Side-chain substitutions in a nanobody directed at a DUF4440 protein

The starting design is a 118-residue nanobody (VHH), modeled against a DUF4440 domain-containing protein from Eubacteriales Family XII, Incertae Sedis. The target sequence may represent a single domain.

Target: MERSLDQIRKDIDKGNAKWIQAWKNQDSVALSNAFHPNGAILTDGGAMMHGRKEIAEGIGQTMKRIGRAVFTIETIDVYHVDGDIYEKGKYTLTTEHTEDSSGNFVVVWKYGEDGELYFYRDIGI

Starting design: QVQLQESGGGLVQAGGSLRLSCAGSGRTFSLYIMAWFRQAPGKEREFVSSINQSGSSTVYRDSVKGRFTIARDNAANAVYLQMNSLKPEDTAVYYCAAYNPWLYSDYWGQGTQVTVSS

Predicted complex (target, then binder):
């Protein structure tokens, strides 16, 4: 399937909105559904959560520890390379115990068989 | 990954001061929000203070505002808690924590005992 950069950007915004809403609602299942069925998170410690079940379980524990988390996301650049879509962006984060936290990120997106765009690789390094 | 080690705890008289240090290891220390928590015997662990990645913003539990100051030194991979005007109710094991929900990781130190005698 061939898609314009404008459509890819709209699909990224939709996926990021799902991710943001899931953290705000402490809904680990909704968060996992924003990931591709074969998606993976590689944590900074080298542990891997692969697939929606592992992602929901692992993120659910984090959500319990930190409570309601309010993110903003600003997409800076989008690259399309060999069927994979790379997003470079910035986030802010507020929780009960954290104000004015921010950082940069790069994530990989992939279209699923249903035509929807999903987080594919999220690497904490 | 981040490994954290607290130091600087001990016994101090009420009204005294202590400075806790948390030494971090790992090349991504500056990507983490740093926090101090404490746990007194028979009580749940409670938030004390936090500092964002750059050090530009801090949050304090109300009962320690004006007495405790958190700071970080990213070049040294360290975070500090200056505790002044200590009270017996500050007696607890103090834990350093590092977390970043975007990296899906949080790390805890082993804790350091602070005992404030009257």
């Amino acid at each position: 399937m061939e898609r314009s950069l404008d459509q890819i950007r709209k699909d990224i915004d939709k996926g990021n909105a799902k991710w943001i809403q899931a953290w705000k609602n402490q809904d680990s299942v909704a968060l996992s559904n924003a990931f591709h069925p074969n998606g993976a998170i590689l944590t900074d410690g080298g542990a891997m959560m692969h697939g929606r079940k592992e992602i929901a379980e692992g993120i659910g524990q984090t959500m319990k520890r930190i409570g309601r988390a309010v993110f903003t996301i600003e997409t800076i650049d989008v690259y399309h390379v060999d069927g994979d879509i790379y997003e470079k962006g910035k986030y802010t984060l507020t929780t009960e115990h954290t104000e004015d936290s921010s950082g940069n990120f790069v994530v990989v997106w992939k279209y699923g068989e249903d035509g929807e765009l999903y987080f594919y690789r999220d690497i904490g390094i | 990954q981040v490994q954290l080690q607290e130091s600087g705890g001990g016994l101090v008289q009420a009204g005294g001061s202590l400075r806790l240090s948390c030494a971090g290891s790992g090349r991504t220390f500056s990507l983490y929000i740093m926090a101090w928590f404490r746990q007194a015997p028979g009580k749940e662990r409670e938030f004390v203070s936090s500092i964002n990645q750059s050090g530009s913003s801090t949050v304090y539990r109300d009962s320690v505002k004006g007495r405790f100051t958190i700071a970080r030194d990213n070049a040294a991979n360290a975070v500090y808690l200056q505790m002044n005007s200590l009270k017996p109710e500050d007696t607890a094991v103090y834990y350093c924590a590092a977390y970043n929900p975007w990296l899906y990781s949080d790390y805890w130190g082993q804790g350091t005992q602070v005992t404030v005698s009257s």

Numbering runs sequentially along each chain and follows no antibody scheme. All structures and binding effects here are computed, and none has been tested by experiment.

The nanobody's CDR3 sits against a largely hydrophobic surface that includes target W19, W23, I59, I66, F71 and Y91. CDR2 follows the target loop from H97 to D100, while CDR1 hydrogen bonds to target D44. Each candidate carries substitutions in the nanobody and is compared with the parent sequence, the best design up to that point.

1. Y104L changes a CDR3 tyrosine that hydrogen bonds to target W19 and D122 and rests against W23, I41 and I59. The substitution is computed to be favorable, and the candidate becomes the parent sequence. Leucine gives up both hydrogen bonds but lies among target W23, M49, I59 and T62, while binder W102 gains a hydrogen bond to target D122. Hydrophobic contact and this new partner for the aspartate probably compensate for the lost hydroxyl.

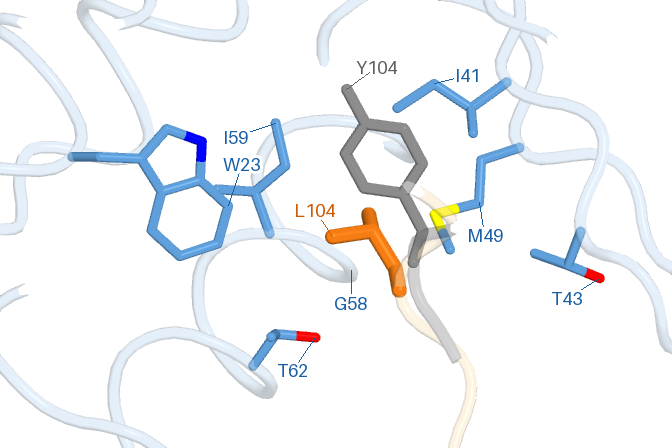
Y104L, with the old side chain in gray, the new one in orange, and target residues including W23, M49, I59 and T62 in blue. Throughout, dashed lines are the polar contacts of just the one model drawn; some don't hold up in repeat predictions, and the text doesn't count them.

2. N100H replaces a CDR3 asparagine that only grazes target Y91 in this parent. The candidate is far inferior by the score and is set aside. It has no reliably modeled binding position. So light a contact hardly explains the loss, although the asparagine may help shape the loop.

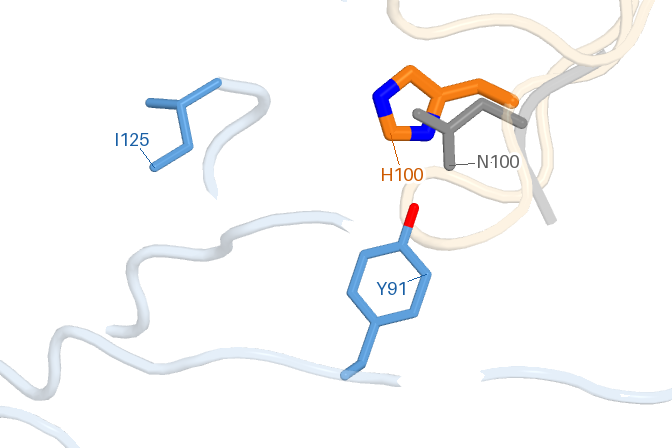
N100H beside target Y91 and I125.

3. W102R alters the CDR3 tryptophan that contacts target W19, F71, I73, Y91 and F105 and hydrogen bonds to D122. This candidate is expected to be a stronger binder and is carried forward. Arginine keeps all four aromatic neighbors, loses I73 and forms a salt bridge with D122. Its long side chain appears well suited to an aromatic site that also holds a negative charge.

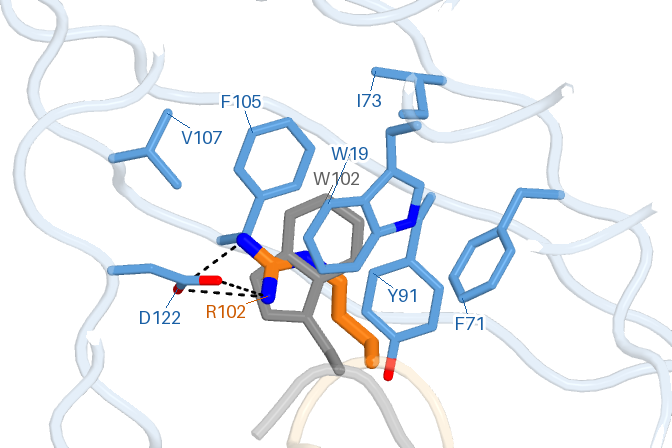
W102R among target W19, F71, Y91, F105 and D122.

4. S56G, S57G and T58H in CDR2 are combined with L104Y in CDR3. The two serines lightly brush the target's E99–D100 segment, T58 has no persistent contact, and L104 meets target W23, I41 and I59. The combination is computed to be highly favorable and becomes the parent sequence. The restored tyrosine again hydrogen bonds to target W19 and D122, the new CDR2 residues make faint contact at most, and binder Q1 and T28 gain hydrogen bonds to target D44. Tyrosine may fit better beside R102 than beside W102, or the glycines may relax CDR2. The four substitutions arrive together, so their contributions cannot be separated.

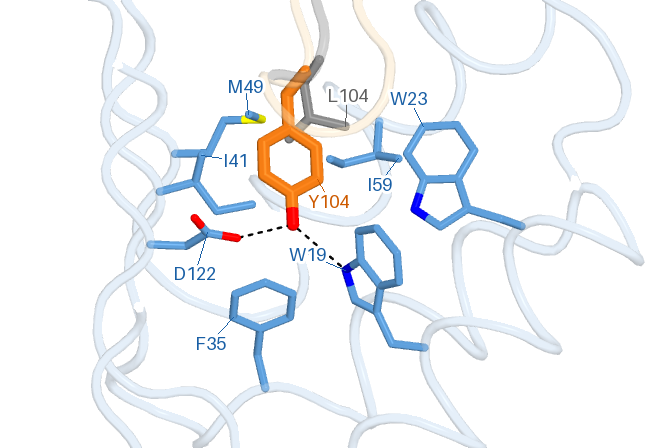
L104Y with target W19, W23, I41, I59 and D122.

5. S50A removes the hydroxyl from a CDR2 serine that hydrogen bonds to the backbone of target H97. The candidate is expected to be a much weaker binder, so serine stays. The model no longer settles on a dependable complex. Such a large response to losing one oxygen suggests that this bond helps anchor the target loop.

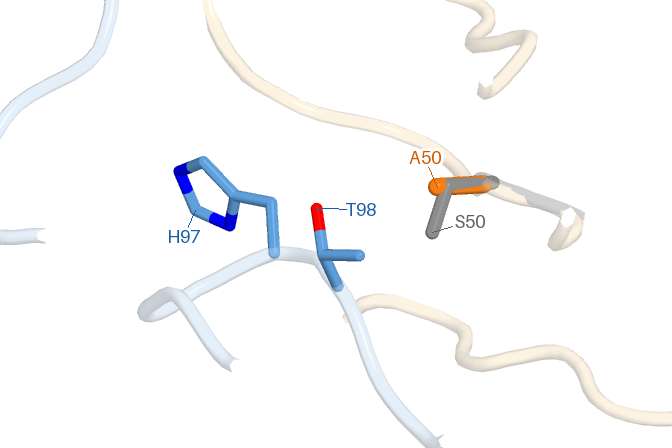
S50A overlaid on the parent's pose, near target H97 and T98.

6. N52R, N100P, P101E and L103I are made together. In the parent, N52 hydrogen bonds to the backbone of target D100, N100 bonds to target Y91, P101 nestles against target W23, I66, F71 and L93, and L103 touches target G124. The set is computed to be strongly unfavorable and is dropped. Its placement on the target is uncertain. A glutamate in proline's hydrophobic site is one plausible cause, but no substitution is isolated.

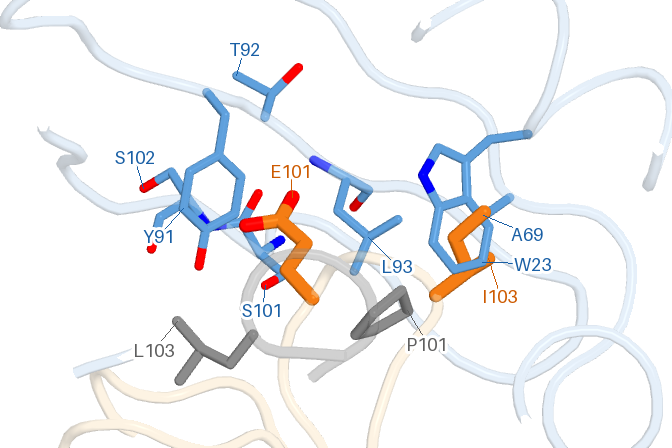
L103I and P101E superimposed on the parent's pose, with target W23, Y91 and L93.

7. L103D puts an aspartate in place of the CDR3 leucine lying against target G124. By the score it is far inferior, and leucine is retained. No trustworthy binding arrangement emerges. The likely costs are lost nonpolar contact and a negative charge placed near target D44.

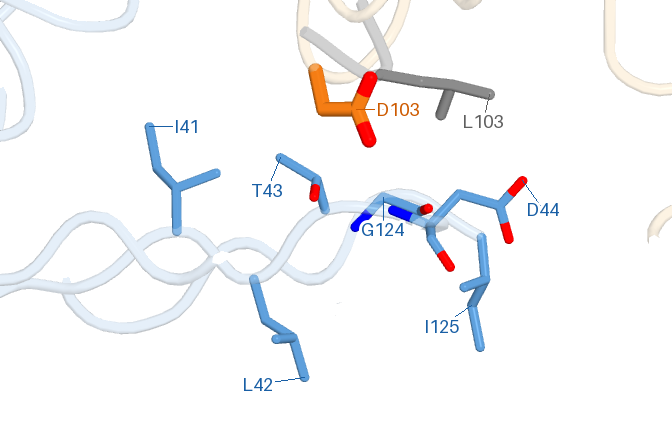
L103D laid onto the parent's pose, with target D44, G124 and I125.

8. L31R changes a CDR1 leucine that rests on target I125. A much weaker binder is expected, and the parent sequence stands. Arginine keeps the contact and adds a hydrogen bond to the I125 backbone, but the bonds from binder Q1 to target D44 and from binder Y99 to the target H97 backbone disappear. The local gain may come at the price of poorer seating elsewhere.

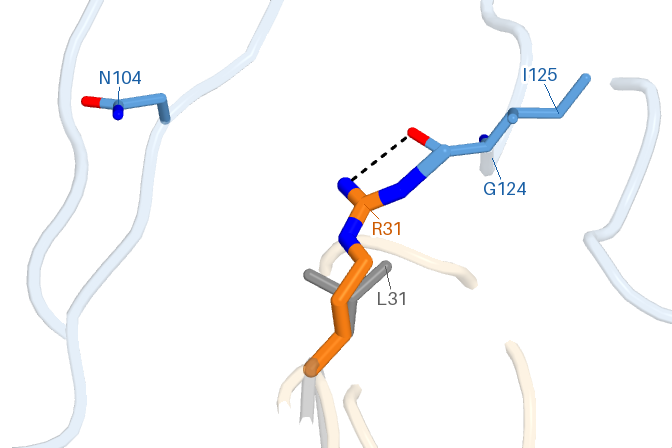
L31R next to target G124 and I125.

9. L31R now accompanies N52G, Q53K and H58T. In the parent, L31 touches target I125, N52 and Q53 hydrogen bond to target D100 and S101 respectively, and H58 skims target E99. This candidate is also far inferior by the score and is not kept. R31 forms a salt bridge with target D44 and K53 bonds to the backbone of target S102. However, G52 loses the D100 bond, and binder Q1 and T28 release D44. The new bonds seem not to repay these losses, though the blame cannot be apportioned.

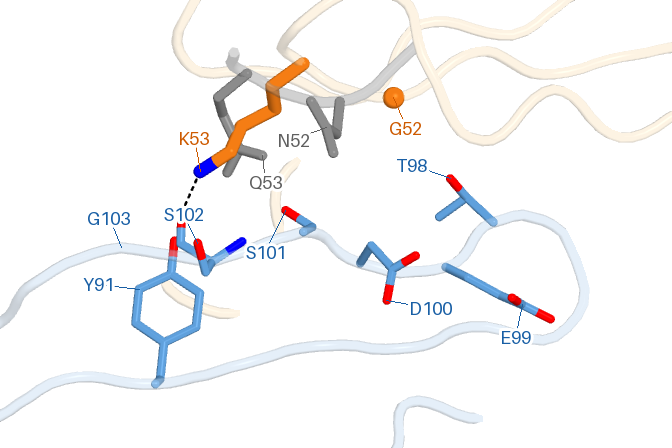
Q53K and N52G along target T98, D100, S101 and S102.

10. Y107F removes the hydroxyl of a CDR3 tyrosine that hydrogen bonds to the backbone of target G45. The substitution is computed to be roughly neutral, and the parent is unchanged. Phenylalanine leans against target D44 instead. Either this contact offsets the lost bond or the bond contributes little.

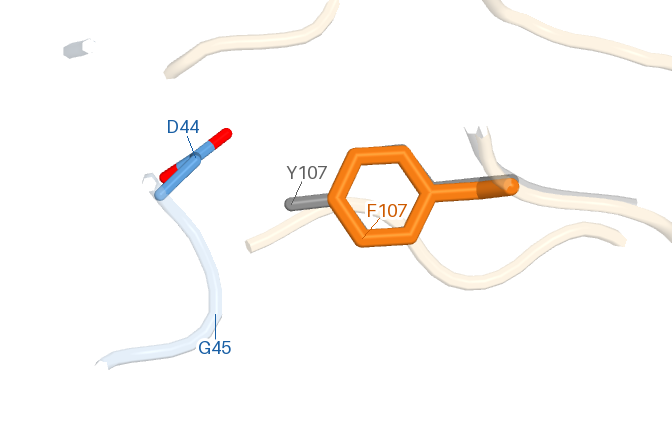
Y107F beside target D44 and G45.

11. Y32P, Q53F, N100W and P101A span all three CDRs. The first three original residues hydrogen bond to target D44, S101 and Y91 respectively, and P101 occupies the patch around target W23 and F71. The candidate is expected to be a far weaker binder and is discarded. Modeling yields no convincing complex. Removing three polar contacts while moving a proline from one loop to another could disturb both fit and loop shape.

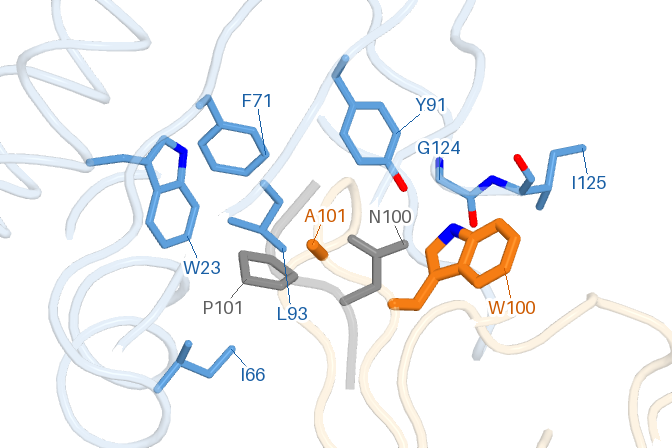
P101A and N100W placed on the parent's pose, with target W23, I66, F71, Y91 and L93.

12. N100R replaces the asparagine that hydrogen bonds to target Y91. The change is computed to be strongly unfavorable, so asparagine remains. Arginine forms a salt bridge with target D44 and bonds to the I125 backbone, while the Y91 bond and the D44 bonds of binder Q1 and T28 are lost. Taken with N100H, this suggests that the position suits a compact amide better than a larger polar side chain.

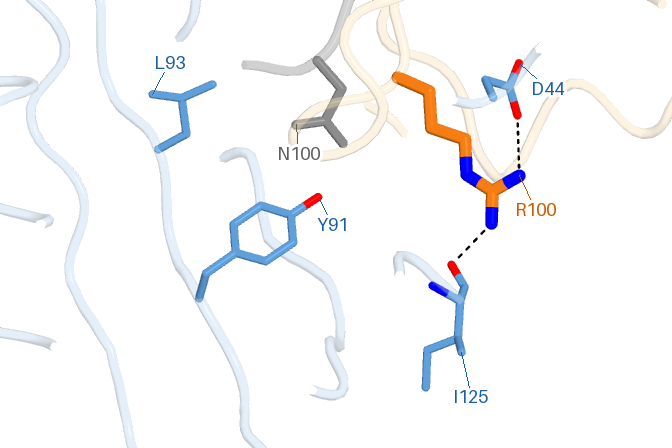
N100R with target D44, Y91 and I125.

13. Y104V shortens the residue that bonds to target W19 and D122 and contacts W23, I41 and I59. The candidate is inferior by the score and is not adopted. Valine touches target M49, I59 and T62 but makes neither hydrogen bond. Unlike leucine in candidate 1, it also misses W23, so it may be too short to fill the site. The two were, however, tried in different parents.

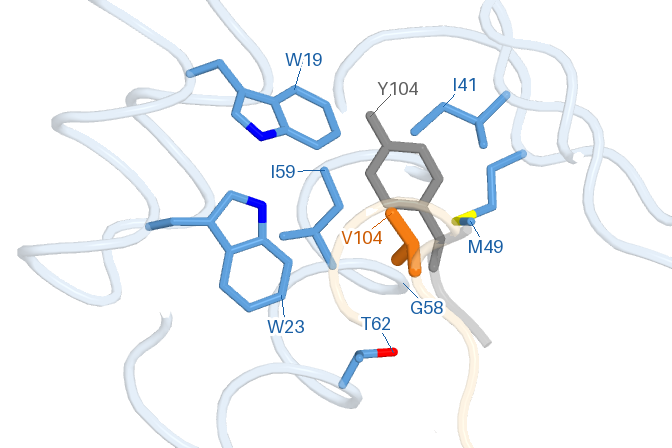
Y104V among target W19, W23, M49, I59 and T62.

14. N100T, P101S, L103Q and D106S all fall in CDR3. The original residues supply, in order, the bond to target Y91, the hydrophobic contact around W23, the contact with G124 and a salt bridge to R65. Together the substitutions are computed to be very unfavorable, and the parent is kept. The binding mode cannot be assigned with confidence. Losing nonpolar surface and a charge pair probably weakens the loop's hold, but the individual effects are unknown.

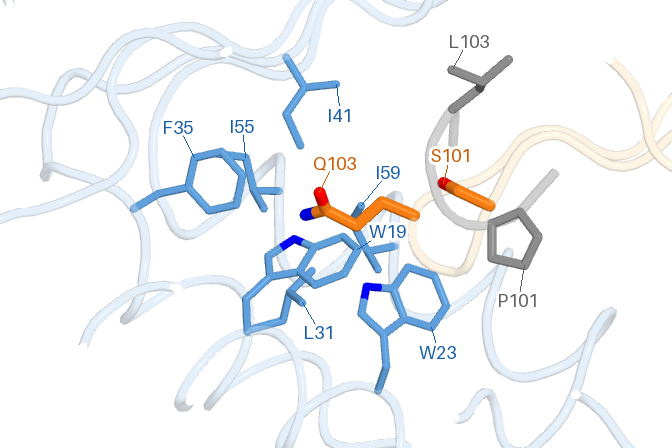
P101S and L103Q overlaid on the parent's pose, with target W19, W23, I41 and I59.

15. S50D exchanges the serine bonded to the backbone of target H97 for an aspartate. The candidate is expected to be a much weaker binder and is set aside. As with alanine, no reliable pose is found. Since both a smaller nonpolar residue and a larger charged one fare poorly, the site appears to need a small, neutral hydroxyl group.

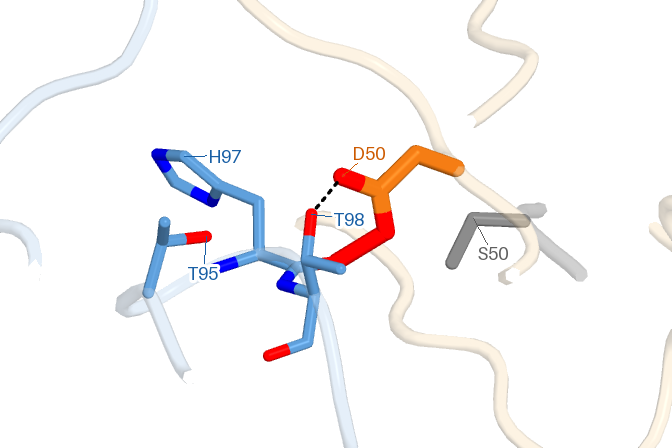
S50D near target T95, H97 and T98.

The best design overall is candidate 4, which differs from the start by S56G, S57G, T58H and W102R, with tyrosine restored at position 104. It is far superior to the start by the score, and its interface is modeled with confidence.

Final design: QVQLQESGGGLVQAGGSLRLSCAGSGRTFSLYIMAWFRQAPGKEREFVSSINQSGGGHVYRDSVKGRFTIARDNAANAVYLQMNSLKPEDTAVYYCAAYNPRLYSDYWGQGTQVTVSS

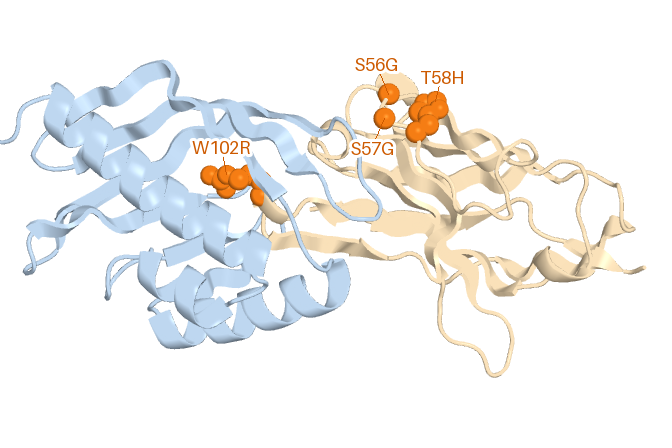
The final complex, with the target in pale blue, the binder in pale orange and side chains that differ from the start as orange spheres.

Against this target, the predictions favor a CDR3 that combines hydrophobic contact with well-placed polar groups. Arginine at binder position 102 lies among target aromatics and pairs with D122. Position 104 needs enough reach to meet target W23: tyrosine serves in the best design, and leucine is favorable in the starting context. Compact N100 by target Y91 and nonpolar L103 by target G124 are worth preserving, as is S50 against the target H97 backbone. Binder P101, N52 and D106 also make substantial contacts, although they are changed only in combinations. The hydroxyl of binder Y107 appears dispensable.

The predictions argue against alanine or aspartate at binder position 50, histidine or arginine at 100, aspartate at 103, valine at 104 and arginine at 31. They also discourage adding a salt bridge to target D44 at the expense of the hydrogen bonds already holding that residue.